Mutation series of an antibody Fv against a gp53-like tail fiber domain

The target is the putative tail fiber protein gp53-like C-terminal domain-containing protein.

Target sequence: MTGVFDSNGYLKIPAIIGGVKKTLIIQWGQGNNTPSATSQTSYPIPFPEKVFQVIPIGFQVAGNQQSFVTLNSTTPLDKFTWNGFFVPGGTAPSLSSQAGQVSCRYIVIGW

Starting Fv, with heavy (H:) and light (L:) chains each numbered sequentially: VH: QVQLVQSGAEVKKPGASVKVSCKAFGYTSENDKVHWVRQAPGQGLEWVGWIKPSNGVTNYAQKFQGRVTMTRDTSISTAYMELSRLRSDDTAVYYCARPKYEGDPLEIWGQGTMVTVSS VL: DIQMTQSPSSVSASVGDRVTIACRASESVDNALNWYQQRPGKAPQLLIYAADNLQSGVPSRFSGSGSGTDFTLTINSLQPEDFATYYCQQDYGIRRTFGGGTKLEIK

Here is the predicted structure of the unmutated complex.
């Protein structure tokens, strides 16, 4: 068994690609924004070689507000960066500067 | 208001080992890595490694592989760095550091622990 | 491991001057580059993360730029408290590395 099945977790999938043993890693979790303009979120474990894709979604922590996220940088091996926006009651989105106002839930795939 | 408090200064002979502690006070996340960074007198910063307290995963700088061991005791919010087979060029201030918020770079630093290695 | 080279190793400047410090990585670190300030006898203090993001509470006279292998820290209109040593640090790789430092001294 090569994984951790929890809210922040991962699964290692061994494969043979072109005759070479390689391990695909799928990870998932949640990060929260910081007072800084760009937030960073660490993966449960680092990727040994490369991050293929980060698939994020903003998670609303307050019932009367909407939120979304945009990706900034996804190539570092143990983290990605993102910006969190909140949308108060049908108005224009605002970049969040309040820690924990916007959460980023994600799935990330790499090796 | 998170604060990192390190163990006191140490004087060691070559060949010995040293274990430095780093205790966190205030709110911390076990998912955040605790890093160790050293600085020899008059020299620059040198990254030693990190430990993730939640799962005990470690990563060390290549030059310290085989001589450093990082551990933690989550029940007392304390991380440890042990450096073995000490040499005189291991004389340095050893800092622990961690992010204030998950995923951020190192904002919170301990006061430093001077380790002196002399015969 | 990824090597970080800072230049210059030291610089003399006057209050009010503009100073630029360079950092070069031995391979691309994307934007995963942080800047720290260290005053004598103190622990380092984070200034800039992810190449150009100013840390909360850091004065706006500090700015960062660059991506890939070449990065710059700029300090506009130096203040007396800015005379310190500055370090770059990459966190692209699993193993972090610091640059050698740049000491900023009063002229």
């Amino acid at each position: 068994m090569t994984g951790v099945f929890d809210s922040n977790g991962y699964l290692k999938i061994p494969a043979i690609i072109g005759g070479v043993k390689k391990t695909l890693i799928i990870q998932w979790g949640q990060g929260n924004n910081t007072p800084s303009a760009t937030s960073q979120t660490s993966y449960p474990i680092p990727f040994p070689e490369k991050v293929f894709q980060v698939i994020p979604i903003g998670f609303q922590v307050a019932g009367n507000q909407q939120s979304f996220v945009t990706l900034n940088s996804t190539t570092p091996l143990d983290k990605f960066t993102w910006n969190g926006f909140f949308v108060p009651g049908g108005t224009a989105p605002s970049l969040s500067s309040q820690a924990g106002q916007v959460s980023c839930r994600y799935i990330v795939i790499g090796w | 208001q998170v604060q990192l408090v390190q163990s006191g200064a140490e004087v060691k002979k070559p060949g010995a080992s040293v274990k430095v502690s780093c205790k966190a006070f205030g709110y911390t996340s076990e998912n955040d890595k605790v890093h160790w960074v050293r600085q020899a007198p008059g020299q620059g910063l040198e990254w030693v490694g990190w430990i993730k307290p939640s799962n005990g995963v470690t990563n060390y700088a290549q030059k310290f592989q085989g001589r450093v061991t990082m551990t933690r005791d989550t029940s007392i919010s304390t991380a440890y760095m042990e450096l073995s087979r000490l040499r005189s060029d291991d004389t340095a201030v050893y800092y622990c550091a961690r992010p204030k918020y998950e995923g951020d770079p190192l904002e919170i630093w301990g006061q430093g622990t001077m380790v002196t290695v002399s015969s | 491991d990824i090597q970080m080279t800072q230049s210059p190793s030291s610089v003399s400047a006057s209050v009010g001057d503009r100073v630029t410090i360079a950092c070069r990585a031995s391979e691309s670190v994307d934007n995963a580059l942080n800047w720290y300030q260290q005053r004598p006898g103190k622990a380092p203090q984070l200034l800039i993360y992810a190449a150009d993001n100013l840390q909360s509470g850091v004065p706006s006279r500090f700015s960062g730029s660059g991506s890939g292998t070449d990065f710059t820290l700029t300090i506009n209109s130096l203040q007396p408290e800015d005379f310190a040593t500055y370090y770059c640090q990459q966190d692209y790789g699993i193993r972090r590395t610091f640059g050698g430092g740049t000491k900023l001294e009063i002229k």

All structures and binding effects described here are computed by a prediction model, and none is measured at the bench.

Step 1. H:Asp104 to Ser changes a CDR-H3 residue that only grazes target Thr34 and Gln40. With this mutation, the predicted association with the target seems to hold. The serine keeps a faint contact with Gln40, which suggests that the carboxylate adds little. The starting design remains the parent, the best design so far and the base for the next mutation.

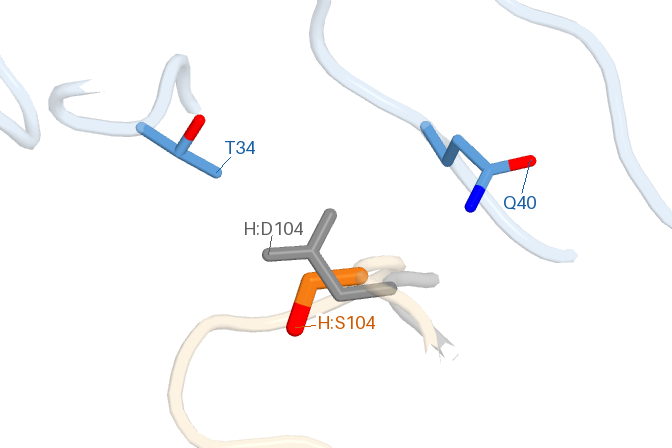
H:Asp104 to Ser near target Thr34 and Gln40, with the old side chain gray, the new one orange and target residues blue. Only one of the repeated predictions is pictured each time, with dashes for its possible hydrogen bonds; the text goes by what most predictions agree on, which may be fewer bonds.

Step 2. L:Asp91 to Glu lengthens a CDR-L3 residue that lies against target Lys79 and forms a salt bridge with it. With Glu in place, binding is predicted to be greatly reduced. The model no longer places the binder reliably, so new contacts cannot be read. Since the charge is unchanged, the extra methylene may simply not fit. The parent stays.

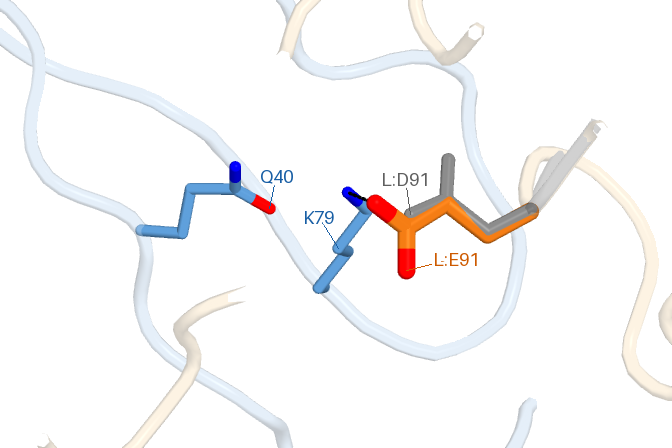
L:Asp91 to Glu, with target Gln40 and Lys79.

Step 3. L:Asp91 to Lys reverses the charge facing target Lys79. This variant's modelled grip on the target is far looser than the parent's, and its docking is uncertain. Repulsion between the lysines is plausible, but Glu also fares badly, so length may count against both replacements. L:Asp91 is retained.

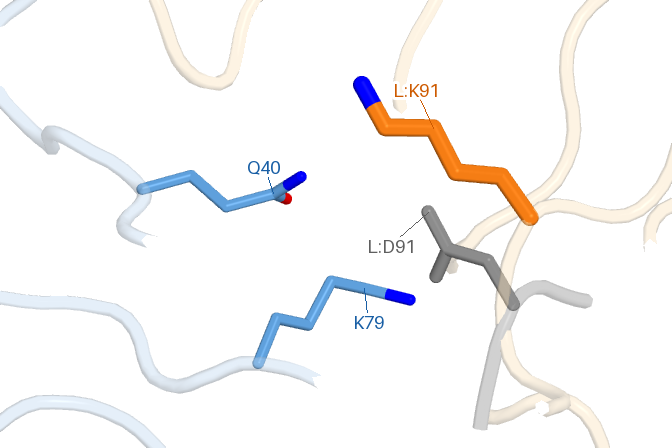
L:Asp91 to Lys, with target Gln40 and Lys79.

Step 4. L:Asp30 to Glu extends a CDR-L1 side chain that hydrogen-bonds to target Ser73 and Thr75. With this mutation, the computed association seems to improve. Glu keeps both partners while contacts shift elsewhere. H:Lys33 gains a hydrogen bond to target Ser42, L:Asp91 gains one from its backbone to target Lys79, and L:Arg96 comes near the like charge of that lysine. L:Asp91 stops packing against Lys79, L:Asn31 loses its bond to target Ser73, and L:Tyr92 loses its backbone pairing with target Leu77. The longer reach perhaps lets the Fv settle more favorably, though no single contact explains the gain. This variant becomes the parent.

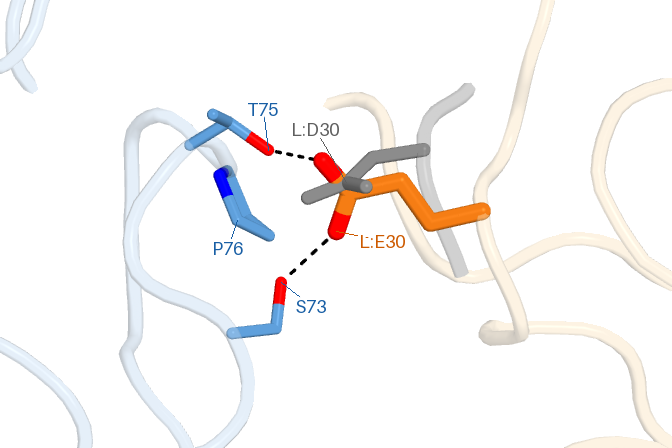
L:Asp30 to Glu, with target Ser73, Thr75 and Pro76.

Step 5. H:Gly103 to Glu adds a side chain where the CDR-H3 backbone hydrogen-bonds to target Gln40. With it applied, binding is expected to be sharply reduced. No dependable bound arrangement emerges. Glycine probably permits a close approach to the target strand, or a loop shape that other residues resist. The mutation is dropped.

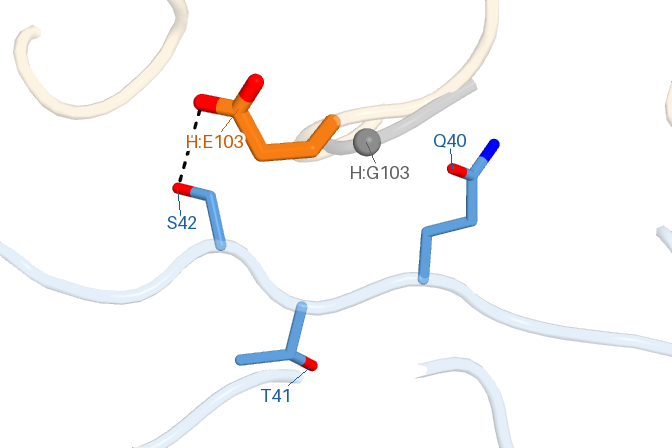
H:Gly103 to Glu, with target Gln40, Thr41 and Ser42.

Step 6. L:Ile94 to Val trims a CDR-L3 residue resting on target Pro46 and Leu77. The variant's predicted grip is tighter than before. Valine keeps both contacts and also packs against target Asp78. It is still branched and hydrophobic, and being one carbon smaller may let it sit more snugly against these loops. The mutation is carried forward.

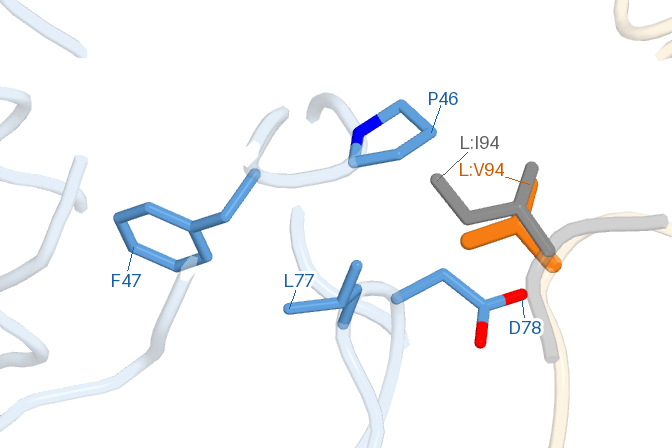
L:Ile94 to Val, with target Pro46, Phe47, Leu77 and Asp78.

Step 7. H:Gly103 to Asp puts a shorter acid at the position whose backbone bonds to target Gln40. With Asp, the modelled association seems to deteriorate severely, and the binder has no trustworthy placement. Both acids are consistent with a need for glycine's size or flexibility, although their negative charge could also be responsible. The parent keeps H:Gly103.

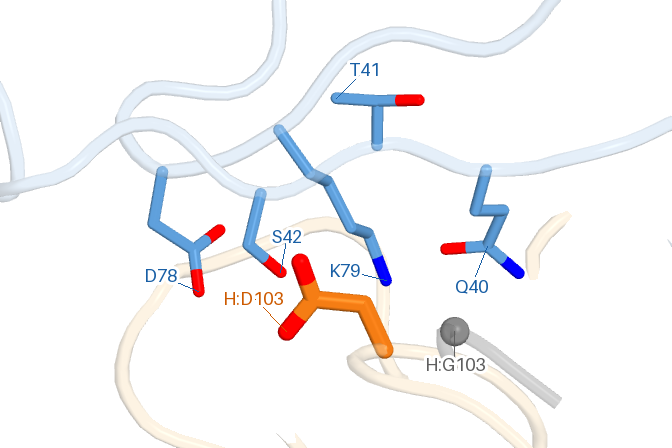
H:Gly103 to Asp, overlaid on the parent's pose, with target Gln40, Thr41, Ser42, Asp78 and Lys79.

Step 8. L:Tyr49 to Lys replaces a framework residue that, in the current parent, just brushes target Ser36. With Lys applied, predicted binding is maintained. The lysine hydrogen-bonds to Ser36, but a bond at the rim may be worth little more than the bonds to water it replaces. The parent is unchanged.

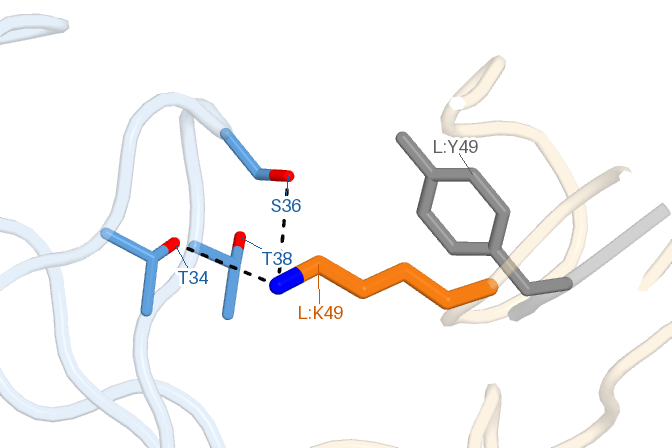
L:Tyr49 to Lys, with target Thr34, Ser36 and Thr38.

Step 9. H:Trp50 to Val exchanges the CDR-H2 ring lying against target Pro46 for a small branched side chain. The variant's computed grip is much looser than before, and the model cannot settle on a complex. Proline packs well against aromatic faces, and valine is probably too short to supply that surface. H:Trp50 stays.

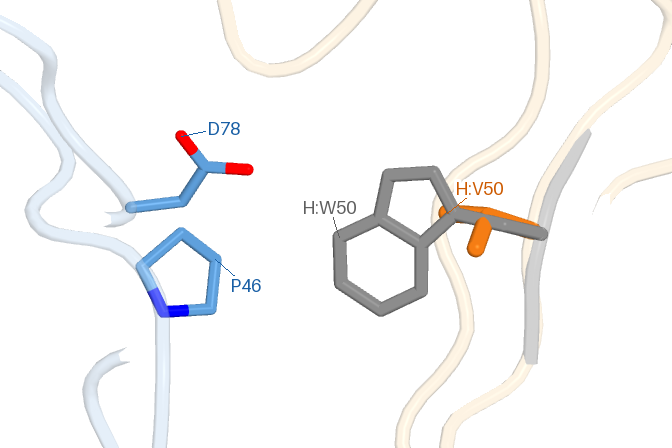
H:Trp50 to Val, with target Pro46 and Asp78.

Step 10. L:Ala32 to Phe enlarges a CDR-L1 residue with no consistent target contact. With Phe applied, binding is predicted to be enhanced. The ring packs against target Ser73, Pro76, Lys79 and Thr81. It likely fills space that alanine leaves open, covering the proline and the carbon portions of the polar side chains. This variant is the new parent.

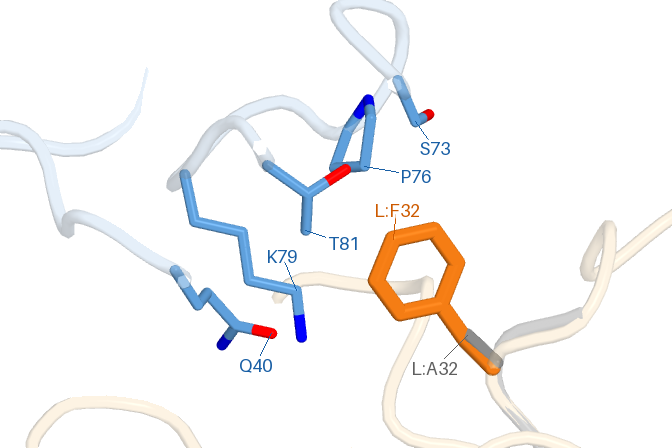
L:Ala32 to Phe, with target Gln40, Ser73, Pro76, Lys79 and Thr81.

Step 11. L:Asp52 to Ser removes a CDR-L2 charge that has no regular partner on the target. The variant's modelled grip is no tighter or looser than before. Serine finds no partner either, as expected of a position outside the interface. The parent stands.

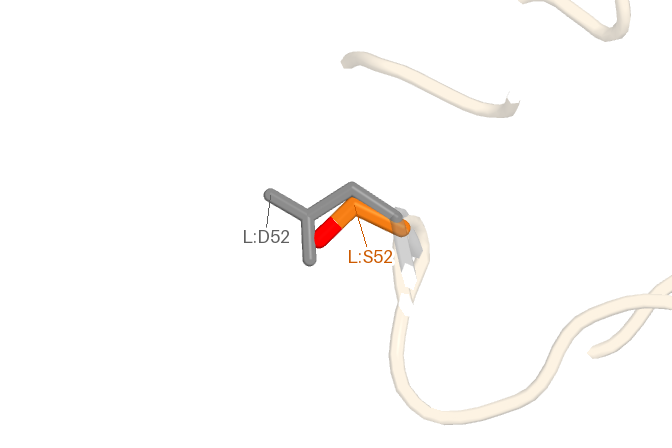
L:Asp52 to Ser, with no target residue near enough to draw.

Step 12. H:Asp104 to Glu lengthens a residue now in light contact with target Thr34, Ser36 and Gln40. With this mutation, the predicted association seems to hold. Glu reaches far enough to hydrogen-bond to Thr34 and Ser36, but the cost of ordering and desolvating it may cancel the benefit. It is not carried forward.

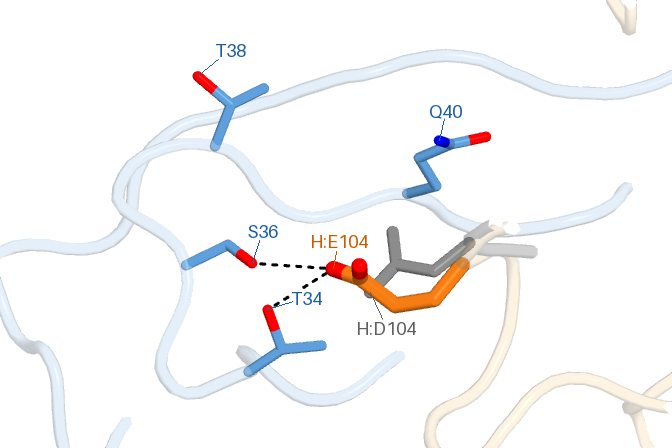
H:Asp104 to Glu, with target Thr34, Ser36, Thr38 and Gln40.

Step 13. L:Val29 to Ile adds a carbon to a CDR-L1 residue lacking any stable contact with the target. With Ile applied, binding is expected to be maintained. Isoleucine also makes no lasting contact, so the loop presumably absorbs the added bulk. The parent keeps valine.

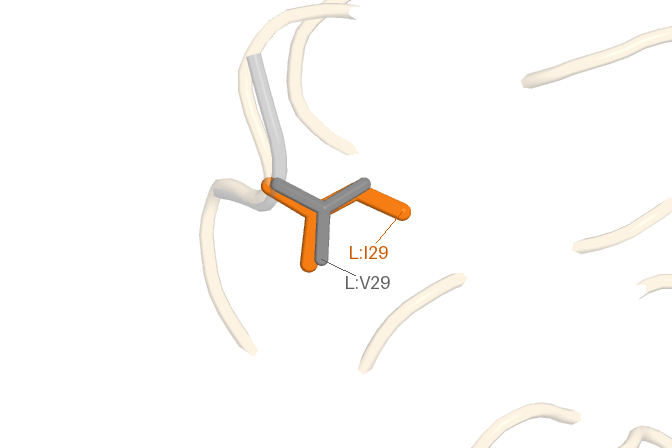
L:Val29 to Ile, with no target residue within drawing range.

Step 14. H:Glu102 to Arg reverses the charge of a CDR-H3 residue that hydrogen-bonds to the backbone of target Ser42. The variant's computed grip is about as tight as before. Arginine bonds to target Ser36 and the backbone of target Pro35, while its own backbone bonds to target Gln40. H:Lys52 picks up Ser42, and H:Asp104 lies against target Lys79, close to the like-charged target Asp78. Meanwhile, H:Tyr101 leaves target Thr34 and Ala99, and L:Asp91 loses its salt bridge to Lys79. Gains and losses appear to balance, and the parent stays.

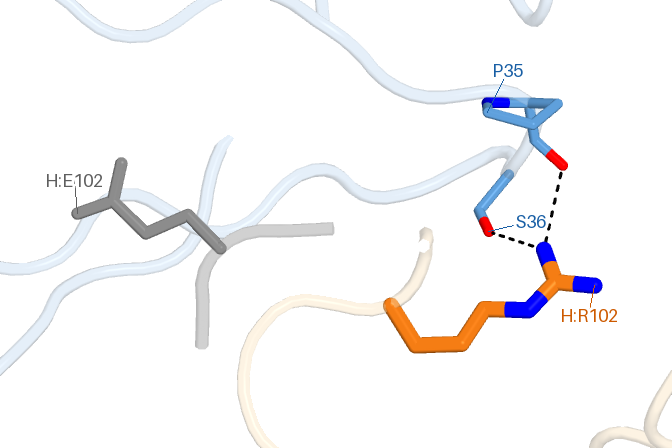
H:Glu102 to Arg, with the parent overlaid on the new pose beside target Pro35 and Ser36.

Step 15. H:Glu102 to Leu puts a hydrophobic side chain in place of the one bonded to the target Ser42 backbone. With Leu, the modelled association again seems to hold. Leucine only skims target Thr34 and Gln40. H:Lys52 gains hydrogen bonds to target Ser42 and the target Pro44 backbone, and H:Asp104 gains one to Gln40, while H:Tyr101 loses its packing with target Thr34 and Ala99. Neighboring residues apparently compensate for the missing glutamate. The parent is retained.

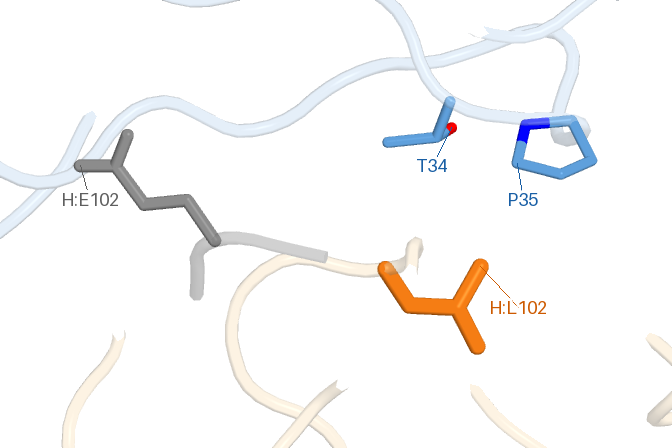
H:Glu102 to Leu, with the parent overlaid on the new pose beside target Thr34 and Pro35.

The best design overall is the step 10 variant, which carries L:Asp30 to Glu, L:Ile94 to Val and L:Ala32 to Phe. It is predicted to bind far better than the start, and its interface is modelled with confidence.

Final Fv: VH: QVQLVQSGAEVKKPGASVKVSCKAFGYTSENDKVHWVRQAPGQGLEWVGWIKPSNGVTNYAQKFQGRVTMTRDTSISTAYMELSRLRSDDTAVYYCARPKYEGDPLEIWGQGTMVTVSS VL: DIQMTQSPSSVSASVGDRVTIACRASESVENFLNWYQQRPGKAPQLLIYAADNLQSGVPSRFSGSGSGTDFTLTINSLQPEDFATYYCQQDYGVRRTFGGGTKLEIK

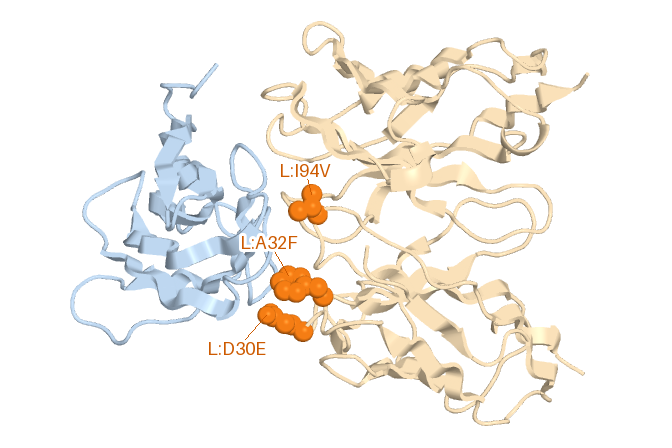
The final complex, with the target pale blue, the binder pale orange and the side chains that differ from the start as orange spheres.

The predictions favor a light chain fitted closely to the target stretch from Ser73 to Thr81. That means the longer acid L:Glu30 reaching target Ser73 and Thr75, an aromatic L:Phe32 covering target Pro76 and Lys79, and a compact hydrophobic L:Val94 against target Pro46, Leu77 and Asp78. They also favor keeping the short acid L:Asp91 beside Lys79, the broad ring of H:Trp50 on Pro46, and H:Gly103 next to target Gln40. In the final model, H:Lys33 and L:Arg96 form salt bridges with Asp78, L:Tyr92 covers Thr75 and Pro76, and H:Tyr101 rests on target Thr34, Pro35 and Ala99, although no step mutates these binder residues.

The changes to avoid, according to the predictions, are longer charged side chains at L:Asp91, acids at H:Gly103 and a small replacement such as valine for H:Trp50. The mutations tried at H:Glu102, H:Asp104, L:Val29, L:Tyr49 and L:Asp52 are tolerated without clear gain, even when they add hydrogen bonds around target Ser36. For this target, the predictions favor side chains sized to fit the center of the site over extra polar contacts at its edge.